# Substitutions in a nanobody designed against an Azospira phasin

The target was a phasin family protein from Azospira.

Target sequence: MINLHNHLLAVTKTNMENTLDLAHGSFASIERLANLNLNTARALLEHGIEHTRCVMGAKSAQEVLELQTKATQPVLGQTLAYLQNAQQIVTMSQQEHKARVQQQVTDMGQQVAATVEHAVAAVTRLGKPIK

Starting nanobody, numbered sequentially along the chain: EVQLVESGGGLVQPGGSLRLSCVGSGRTLDDASVGWYRQAPGQEPEFLARIRLNGKSYYADSVKGRFTISRDLAKSTVYLQMDYLKPEDTAVYYCNALIYKTGSSAWGQGTQVTVSS

In silico complex, binder last:
């Protein structure tokens, strides 16, 4: 009974630690995406400020049209960079999540086998007279 | 702020071994899980291994059996032992720490590993 009790406490502790590890990994992924969003927003703001400065200095309608055309390229570049970086973050998170789940399944199989061993041992001891 | 420094990279022949080190500032790794990632030029980053706070670890299928993660908390260091290296293991290797109490994370600057004849 004491050995089974101690085993069940260890299983509970391991499961809690696995849950906390999953939560921290998920939060790290959210943090990476949030930082990407903020950096992208900052870059787009900087592009917009520079475009506005150029337009305010323009001396003709033709020059304004040329500046509008040139402003498109940095926005498209930033959009493509965002999508590429977001895909990399998702890919890393999926790979690590897969590895984590695979190890947790292996750990659960070992926990079940050990639990059966401790339960059998406890039942064998209960076949002896008790006070 | 947690700071991480990788070392131990270099040139090695196929079939050889390297041990990478990830040193954390102060004792910040006492409350952290540490993982290793790699990225080759023109490829997506790849997860390799993580050692959890309780000392248990898990591995990507691509390196299971060849790579071993371990730690020495007294030295504030996590190691990645890489055996039976192949040319496709050539990449920049990064360590990552997740600090449980603060919820913060950190990356190292990376160390180059090149496997070539």
């Amino acid at each position: 009974m004491i050995n089974l009790h101690n085993h069940l406490l260890a299983v509970t502790k391991t499961n809690m630690e696995n849950t906390l590890d999953l939560a921290h990994g998920s939060f790290a992924s959210i943090e990476r995406l949030a930082n990407l969003n903020l950096n992208t927003a900052r870059a787009l703001l900087e592009h917009g400020i520079e475009h506005t400065r150029c337009v305010m200095g323009a001396k003709s309608a033709q020059e304004v049209l040329e500046l509008q055309t040139k402003a498109t390229q940095p926005v498209l570049g930033q959009t493509l960079a965002y999508l590429q970086n977001a895909q990399q973050i998702v890919t890393m998170s999926q790979q690590e999540h897969k590895a984590r789940v695979q190890q947790q399944v292996t750990d659960m199989g070992q926990q079940v086998a050990a639990t059966v061993e401790h339960a059998v041992a406890a039942v064998t001891r209960l076949g002896k007279p008790i006070k | 702020e947690v700071q991480l420094v990788e070392s131990g990279g270099g040139l090695v022949q196929p079939g050889g071994s390297l041990r990478l080190s990830c040193v954390g500032s102060g004792r910040t790794l006492d409350d952290a899980s540490v993982g290793w990632y790699r990225q080759a030029p023109g490829q997506e980053p790849e997860f390799l291994a993580r050692i959890r706070l309780n000392g248990k670890s898990y591995y990507a299928d691509s390196v299971k059996g060849r790579f071993t993660i371990s730690r020495d908390l007294a030295k504030s260091t996590v190691y990645l032992q890489m055996d039976y290296l192949k040319p496709e293991d050539t990449a920049v290797y990064y360590c990552n720490a997740l600090i449980y109490k603060t919820g913060s994370s950190a990356w190292g600057q990376g160390t180059q590993v090149t496997v070539s004849s």

Every structure and effect on binding described here is a computed prediction, and none was measured.

## Step 1: G103L

With G103L introduced, the nanobody's predicted affinity for the target rose. In CDR3, the glycine had only grazed target F27 and E31, and the leucine brushed target H24 and F27. A hydrophobic side chain may suit these neighboring rings, though such light contacts did not fully explain the gain. This variant became the parent sequence.

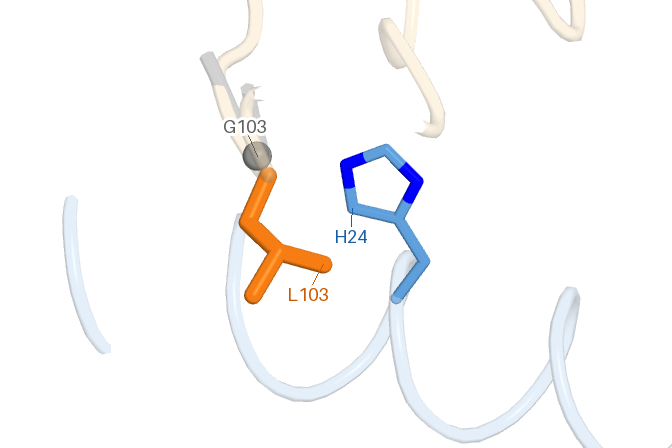
G103L near target H24, with the old side chain in gray, the new one in orange and target residues in blue. The close-ups each come from a single predicted structure, whose polar contacts are dashed; the text counts only contacts that most of the models share.

## Step 2: Y58K

In terms of predicted binding, Y58K was a long way behind the parent sequence. Y58, in CDR2, had hydrogen-bonded to target E96 and R100 while lying against both, along with target A99 and Q103. With lysine, no reliable binding pose emerged. Lysine could in principle pair with the glutamate, but it probably could not replace the broad ring, and its charge would be unwelcome beside the arginine. Y58 stayed.

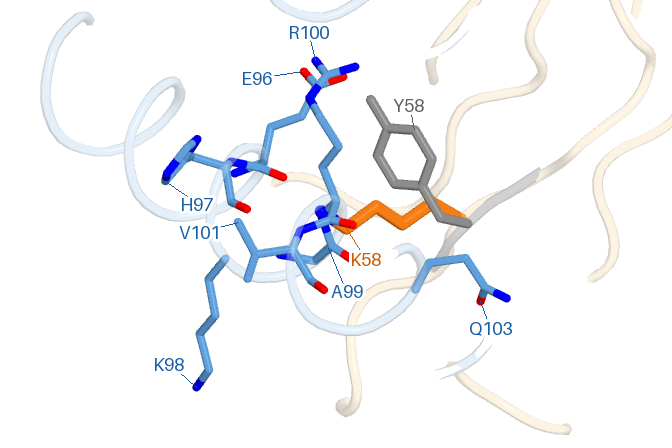
Y58K laid onto the earlier design's pose, with target residues including E96, A99, R100 and Q103.

## Step 3: S57R + L98F

Compared with the parent sequence, S57R + L98F was predicted to bind far worse. S57, in CDR2, had made only glancing contact with target Q103, while L98, in CDR3, had rested against target H24. The variant could not be placed confidently on the target. Both substitutions added bulk, so either might have crowded the interface, and neither was kept.

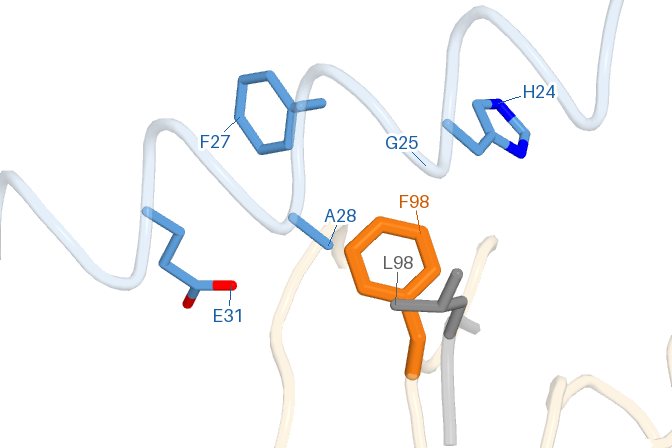
L98F with target H24, G25, F27, A28 and E31.

## Step 4: Y58D + L98V

All told, Y58D + L98V was expected to bind the target much more weakly than the parent sequence, and it was dropped. No dependable pose was found. Aspartate removed the ring at binder position 58 and brought a negative charge to a site facing target E96, while valine shortened the side chain that had reached target H24. Lost packing was a plausible cause at either site.

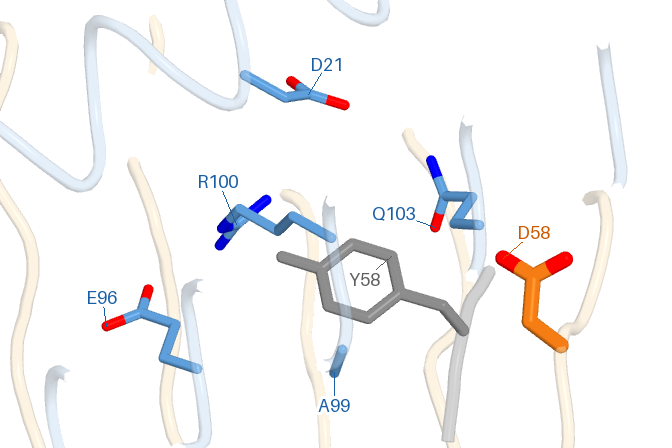
Y58D with target D21, E96, A99, R100 and Q103.

## Step 5: S33R

The next substitution was S33R, and the predicted outcome was a steep decline in binding. The CDR1 serine had just reached target D21. An arginine might seem a natural partner for that acid, yet the complex no longer had a convincing pose. The site may have lacked room for a long, charged side chain, so the serine remained.

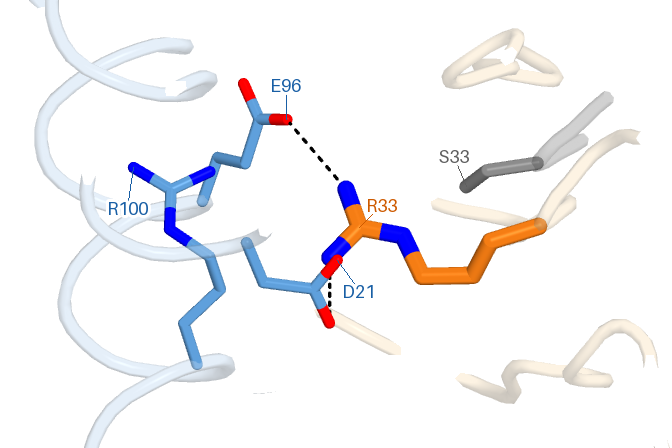
S33R with target D21, E96 and R100.

## Step 6: Y58Q + Y59R

With Y58Q + Y59R introduced, predicted affinity fell sharply, and the pair was discarded. Of these CDR2 neighbors, Y59 had only skimmed target A99, whereas Y58 had been closely engaged with target E96 and R100. The variant's placement was uncertain. Glutamine can form hydrogen bonds but has no aromatic face, making it the likelier culprit, although Y59R could have contributed.

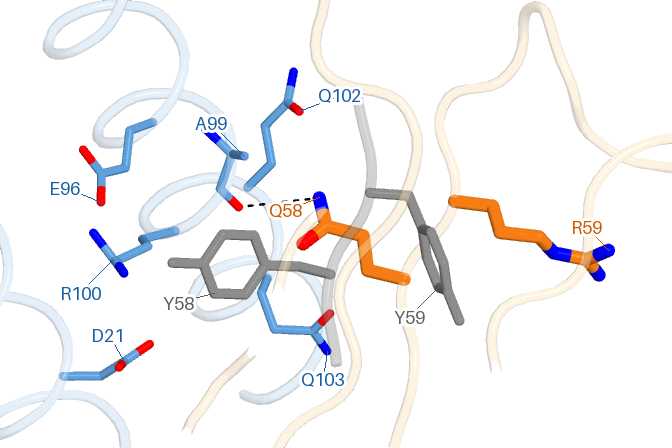
Y58Q + Y59R with target residues including E96, A99, R100 and Q103.

## Step 7: R52Y

For predicted binding, R52Y was a setback from the parent sequence. The CDR2 arginine had hydrogen-bonded to target N18 and leaned on target D21. Tyrosine still touched D21, but gave up the N18 bond and instead packed against and hydrogen-bonded to target R100.

The effects spread. Binder K56 picked up target N18 and D107, and binder Y58 bonded to target Q104 while losing its hold on target E96. Binder E44 also came away from target T91. The new contacts apparently did not repay those losses, and R52 was retained.

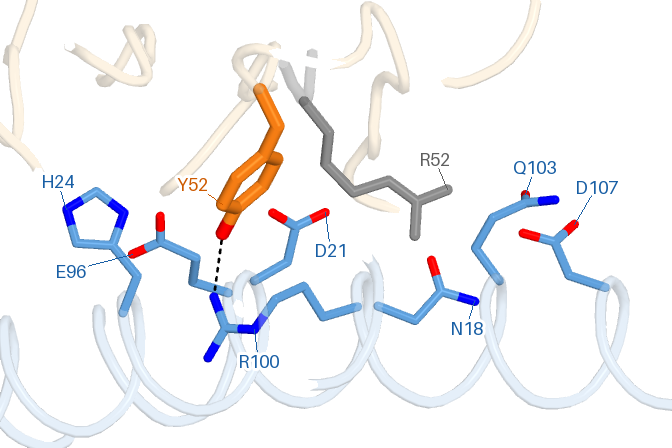
R52Y with target residues including N18, D21, E96 and R100.

## Step 8: K56S + S104G

Set against the parent sequence, K56S + S104G was predicted to bind better. In CDR2, K56 had grazed target T14, and its replacement grazed target N18. In CDR3, position 104 touched target H24 only lightly, both before and after. These contacts offered no clear explanation, and neither substitution could be credited alone. Both entered the parent sequence.

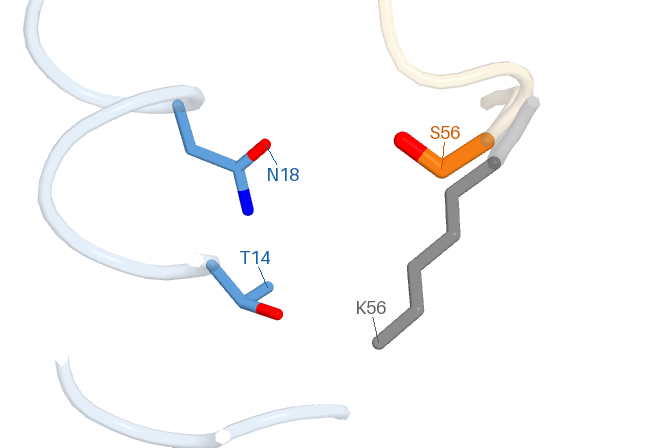
K56S with target T14 and N18.

## Step 9: R50K + Y100F

Overall, R50K + Y100F was computed to bind far more weakly, with no trustworthy pose. Binder R50, in CDR2, had packed against target E96 and formed a salt bridge with it, despite the like charge of target R100 nearby. Binder Y100, in CDR3, had hydrogen-bonded to target D21 and rested on target H24. Both substitutions looked conservative, but lysine lacks arginine's flat, multi-pronged tip and phenylalanine lacks the hydroxyl. Either could have mattered, and the parent sequence stood.

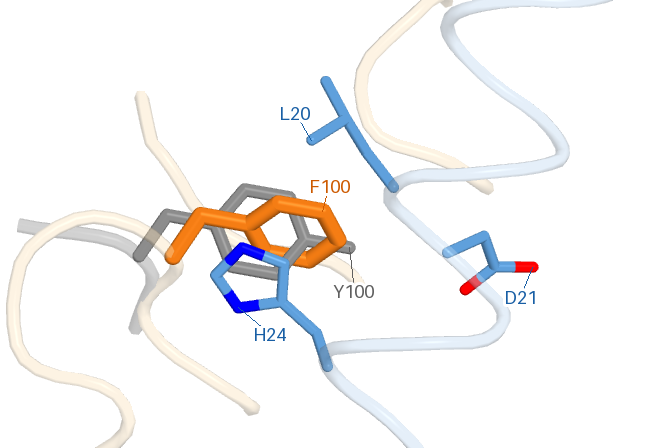
Y100F with target L20, D21 and H24.

## Step 10: R50V + G104A

The binder next received R50V + G104A, and predicted binding dropped steeply. The variant had no credible pose and was set aside. Valine could not reproduce the salt bridge from binder R50 to target E96. That seemed the more serious change, since binder position 104 only brushed target H24 and had previously accommodated serine, but the effects were not separated.

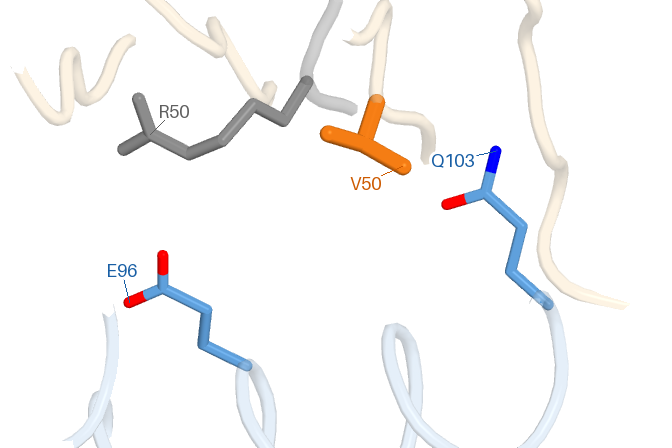
R50V with target E96 and Q103.

## Step 11: Y58W + Y100F

With Y58W + Y100F in place, predicted affinity fell a long way. Tryptophan still lay against target A99, R100 and Q103, but it lost contact with target E96 and the hydrogen bond to target R100. Phenylalanine lost the bond to target D21 and barely reached target H24. Elsewhere, a backbone hydrogen bond formed between binder G104 and target H24, while another broke between binder P45 and target Q95.

Aromatic bulk alone was apparently insufficient when both tyrosine hydroxyls were gone. Neither substitution was carried forward.

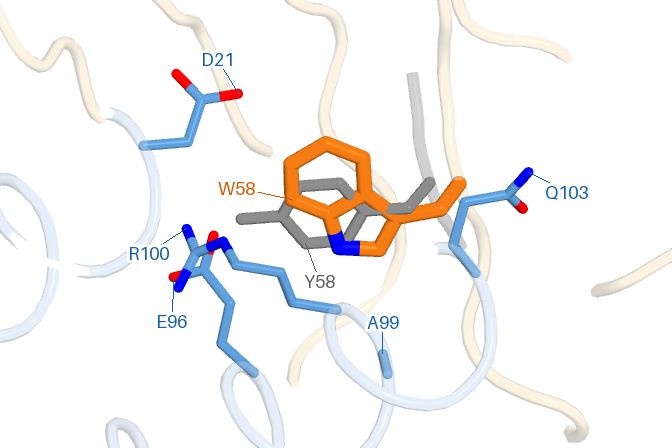
Y58W with target D21, E96, A99, R100 and Q103.

## Step 12: D30N + Y100R

In terms of predicted binding, D30N + Y100R was an improvement over the parent sequence. Position 30, in CDR1, had no lasting target contact in either form. At binder position 100, arginine exchanged the tyrosine's contacts with target D21 and H24 for a salt bridge to target E17 and packing on target L20. Binder L103 and G104 gained backbone hydrogen bonds to target H24, while binder N54 lost its bond to target E17.

Arginine's long stem and charged tip suited a leucine beside a glutamate, and, unlike phenylalanine, it supplied a new polar interaction. That was a plausible source of the gain, though D30N was never tested separately. Both joined the parent sequence.

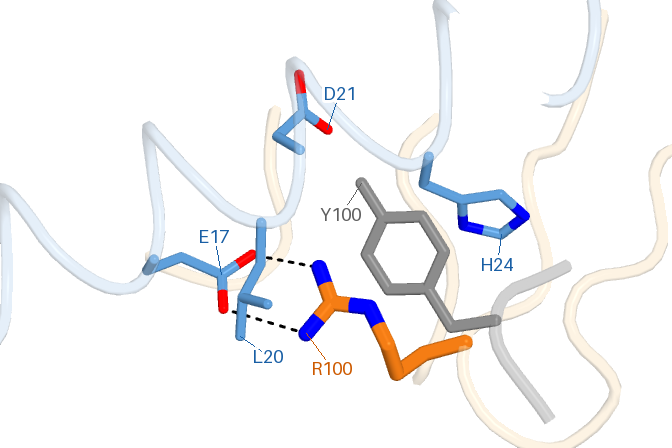
Y100R with target E17, L20, D21 and H24.

## Step 13: T28A

When T28A was compared with the parent sequence, its predicted binding was about the same. Neither threonine nor alanine at this CDR1 position made steady contact with the target. Binder E44 lost a hydrogen bond to target Q87 and binder R100 lost its packing on target L20, at no evident cost. T28 was left in place.

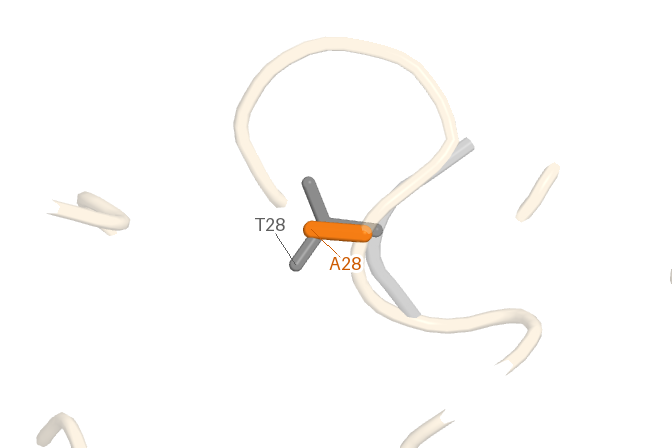
T28A, with no target residue close enough to be drawn.

## Step 14: R50K + I99M

Taken together, R50K + I99M was expected to bind much more weakly and was not adopted. I99, in CDR3, had only a slight contact with target H24, while binder R50 had been paired with target E96. No reliable pose was obtained. The recurrence of R50K cast suspicion on the lysine, although methionine might also have disturbed the loop.

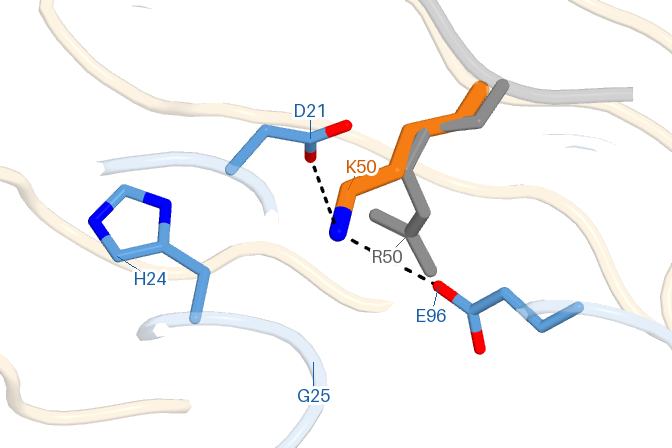
R50K with target D21, H24, G25 and E96.

## Step 15: R50K + N54Y

Another pair, R50K + N54Y, brought a decline in predicted binding. Here lysine kept a salt bridge to target E96 and added one to target D21, but its packing moved from E96 to D21 and it sat near the like charge of target R100. In CDR2, N54 had touched target E17 and hydrogen-bonded to target N18. Tyrosine stayed against E17 and made a backbone bond to it, giving up N18.

Binder R52 also shifted from target N18 to E17, and other hydrogen bonds were reshuffled, including the loss of binder S33's bond to target D21. Lysine could evidently supply the charge, so arginine's shape may have mattered too. The parent sequence was unchanged.

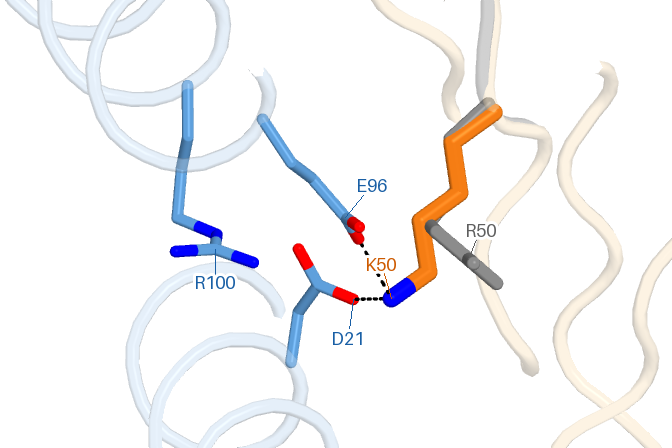
R50K with target D21, E96 and R100.

## Step 16: R52N + R100Y

With R52N + R100Y introduced, predicted affinity fell sharply. Asparagine hydrogen-bonded to target N18 and still touched target D21, but lacked the salt bridge that binder R52 by then made with D21. The restored tyrosine lay against target L20, D21 and H24, without the bridge to target E17.

As with R52Y, binder Y58 let go of target E96, and binder L103 also lost its backbone bond to target H24. New links from binder Y58 to target D21 and from binder D61 to target K98 apparently could not compensate. The pair was rejected.

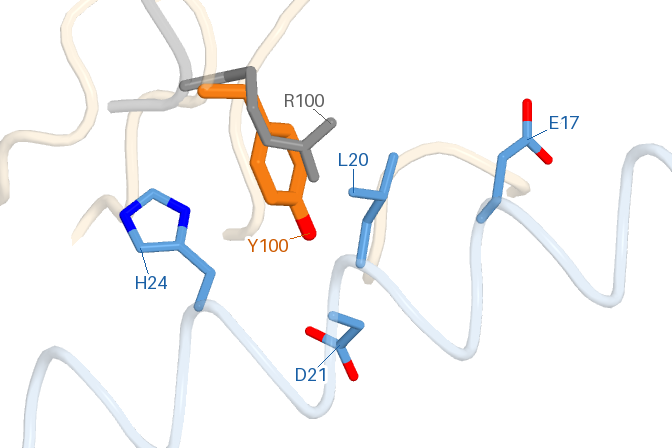
R100Y with target E17, L20, D21 and H24.

## What this target wants from a binder

The best design came from step 12 and carried D30N + K56S + Y100R + G103L + S104G. It was predicted to bind far better than the starting nanobody, with a confidently modelled interface.

Final sequence: EVQLVESGGGLVQPGGSLRLSCVGSGRTLNDASVGWYRQAPGQEPEFLARIRLNGSSYYADSVKGRFTISRDLAKSTVYLQMDYLKPEDTAVYYCNALIRKTLGSAWGQGTQVTVSS

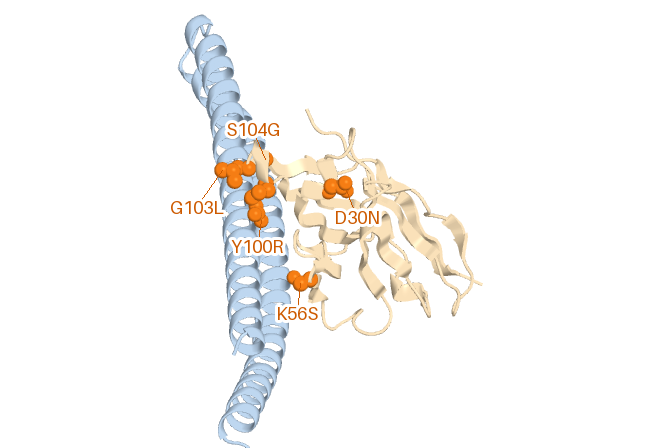
The final complex, with the target in pale blue, the binder in pale orange and side chains that differ from the start as orange spheres.

The predictions favored a binder spanning two helical stretches of the target. Around target E96, they favored arginine at binder position 50 for its salt bridge and packing, and tyrosine at 58 for a ring that could also hydrogen-bond to target E96 and R100. The framework contributed as well, with binder Y37, E44, P45, F47 and W107 covering target residues from Q87 to A99, along with R32.

On the other stretch, the predictions favored arginines at binder positions 52 and 100, facing target D21 and E17 respectively, supported by the small polar binder residues S33 and N54. Around target H24, the preferred arrangement had binder L98 packed against the histidine and binder L103 and G104 bonding to it through backbone hydrogen bonds.

The predictions argued against replacing binder R50, R52 or Y58, even with similar residues, and against arginine at 33. Changes to binder L98 and phenylalanine at 100 also fared poorly, though only ever in pairs. Positive charge appeared useful where it fitted, and proximity to a target acid was not enough.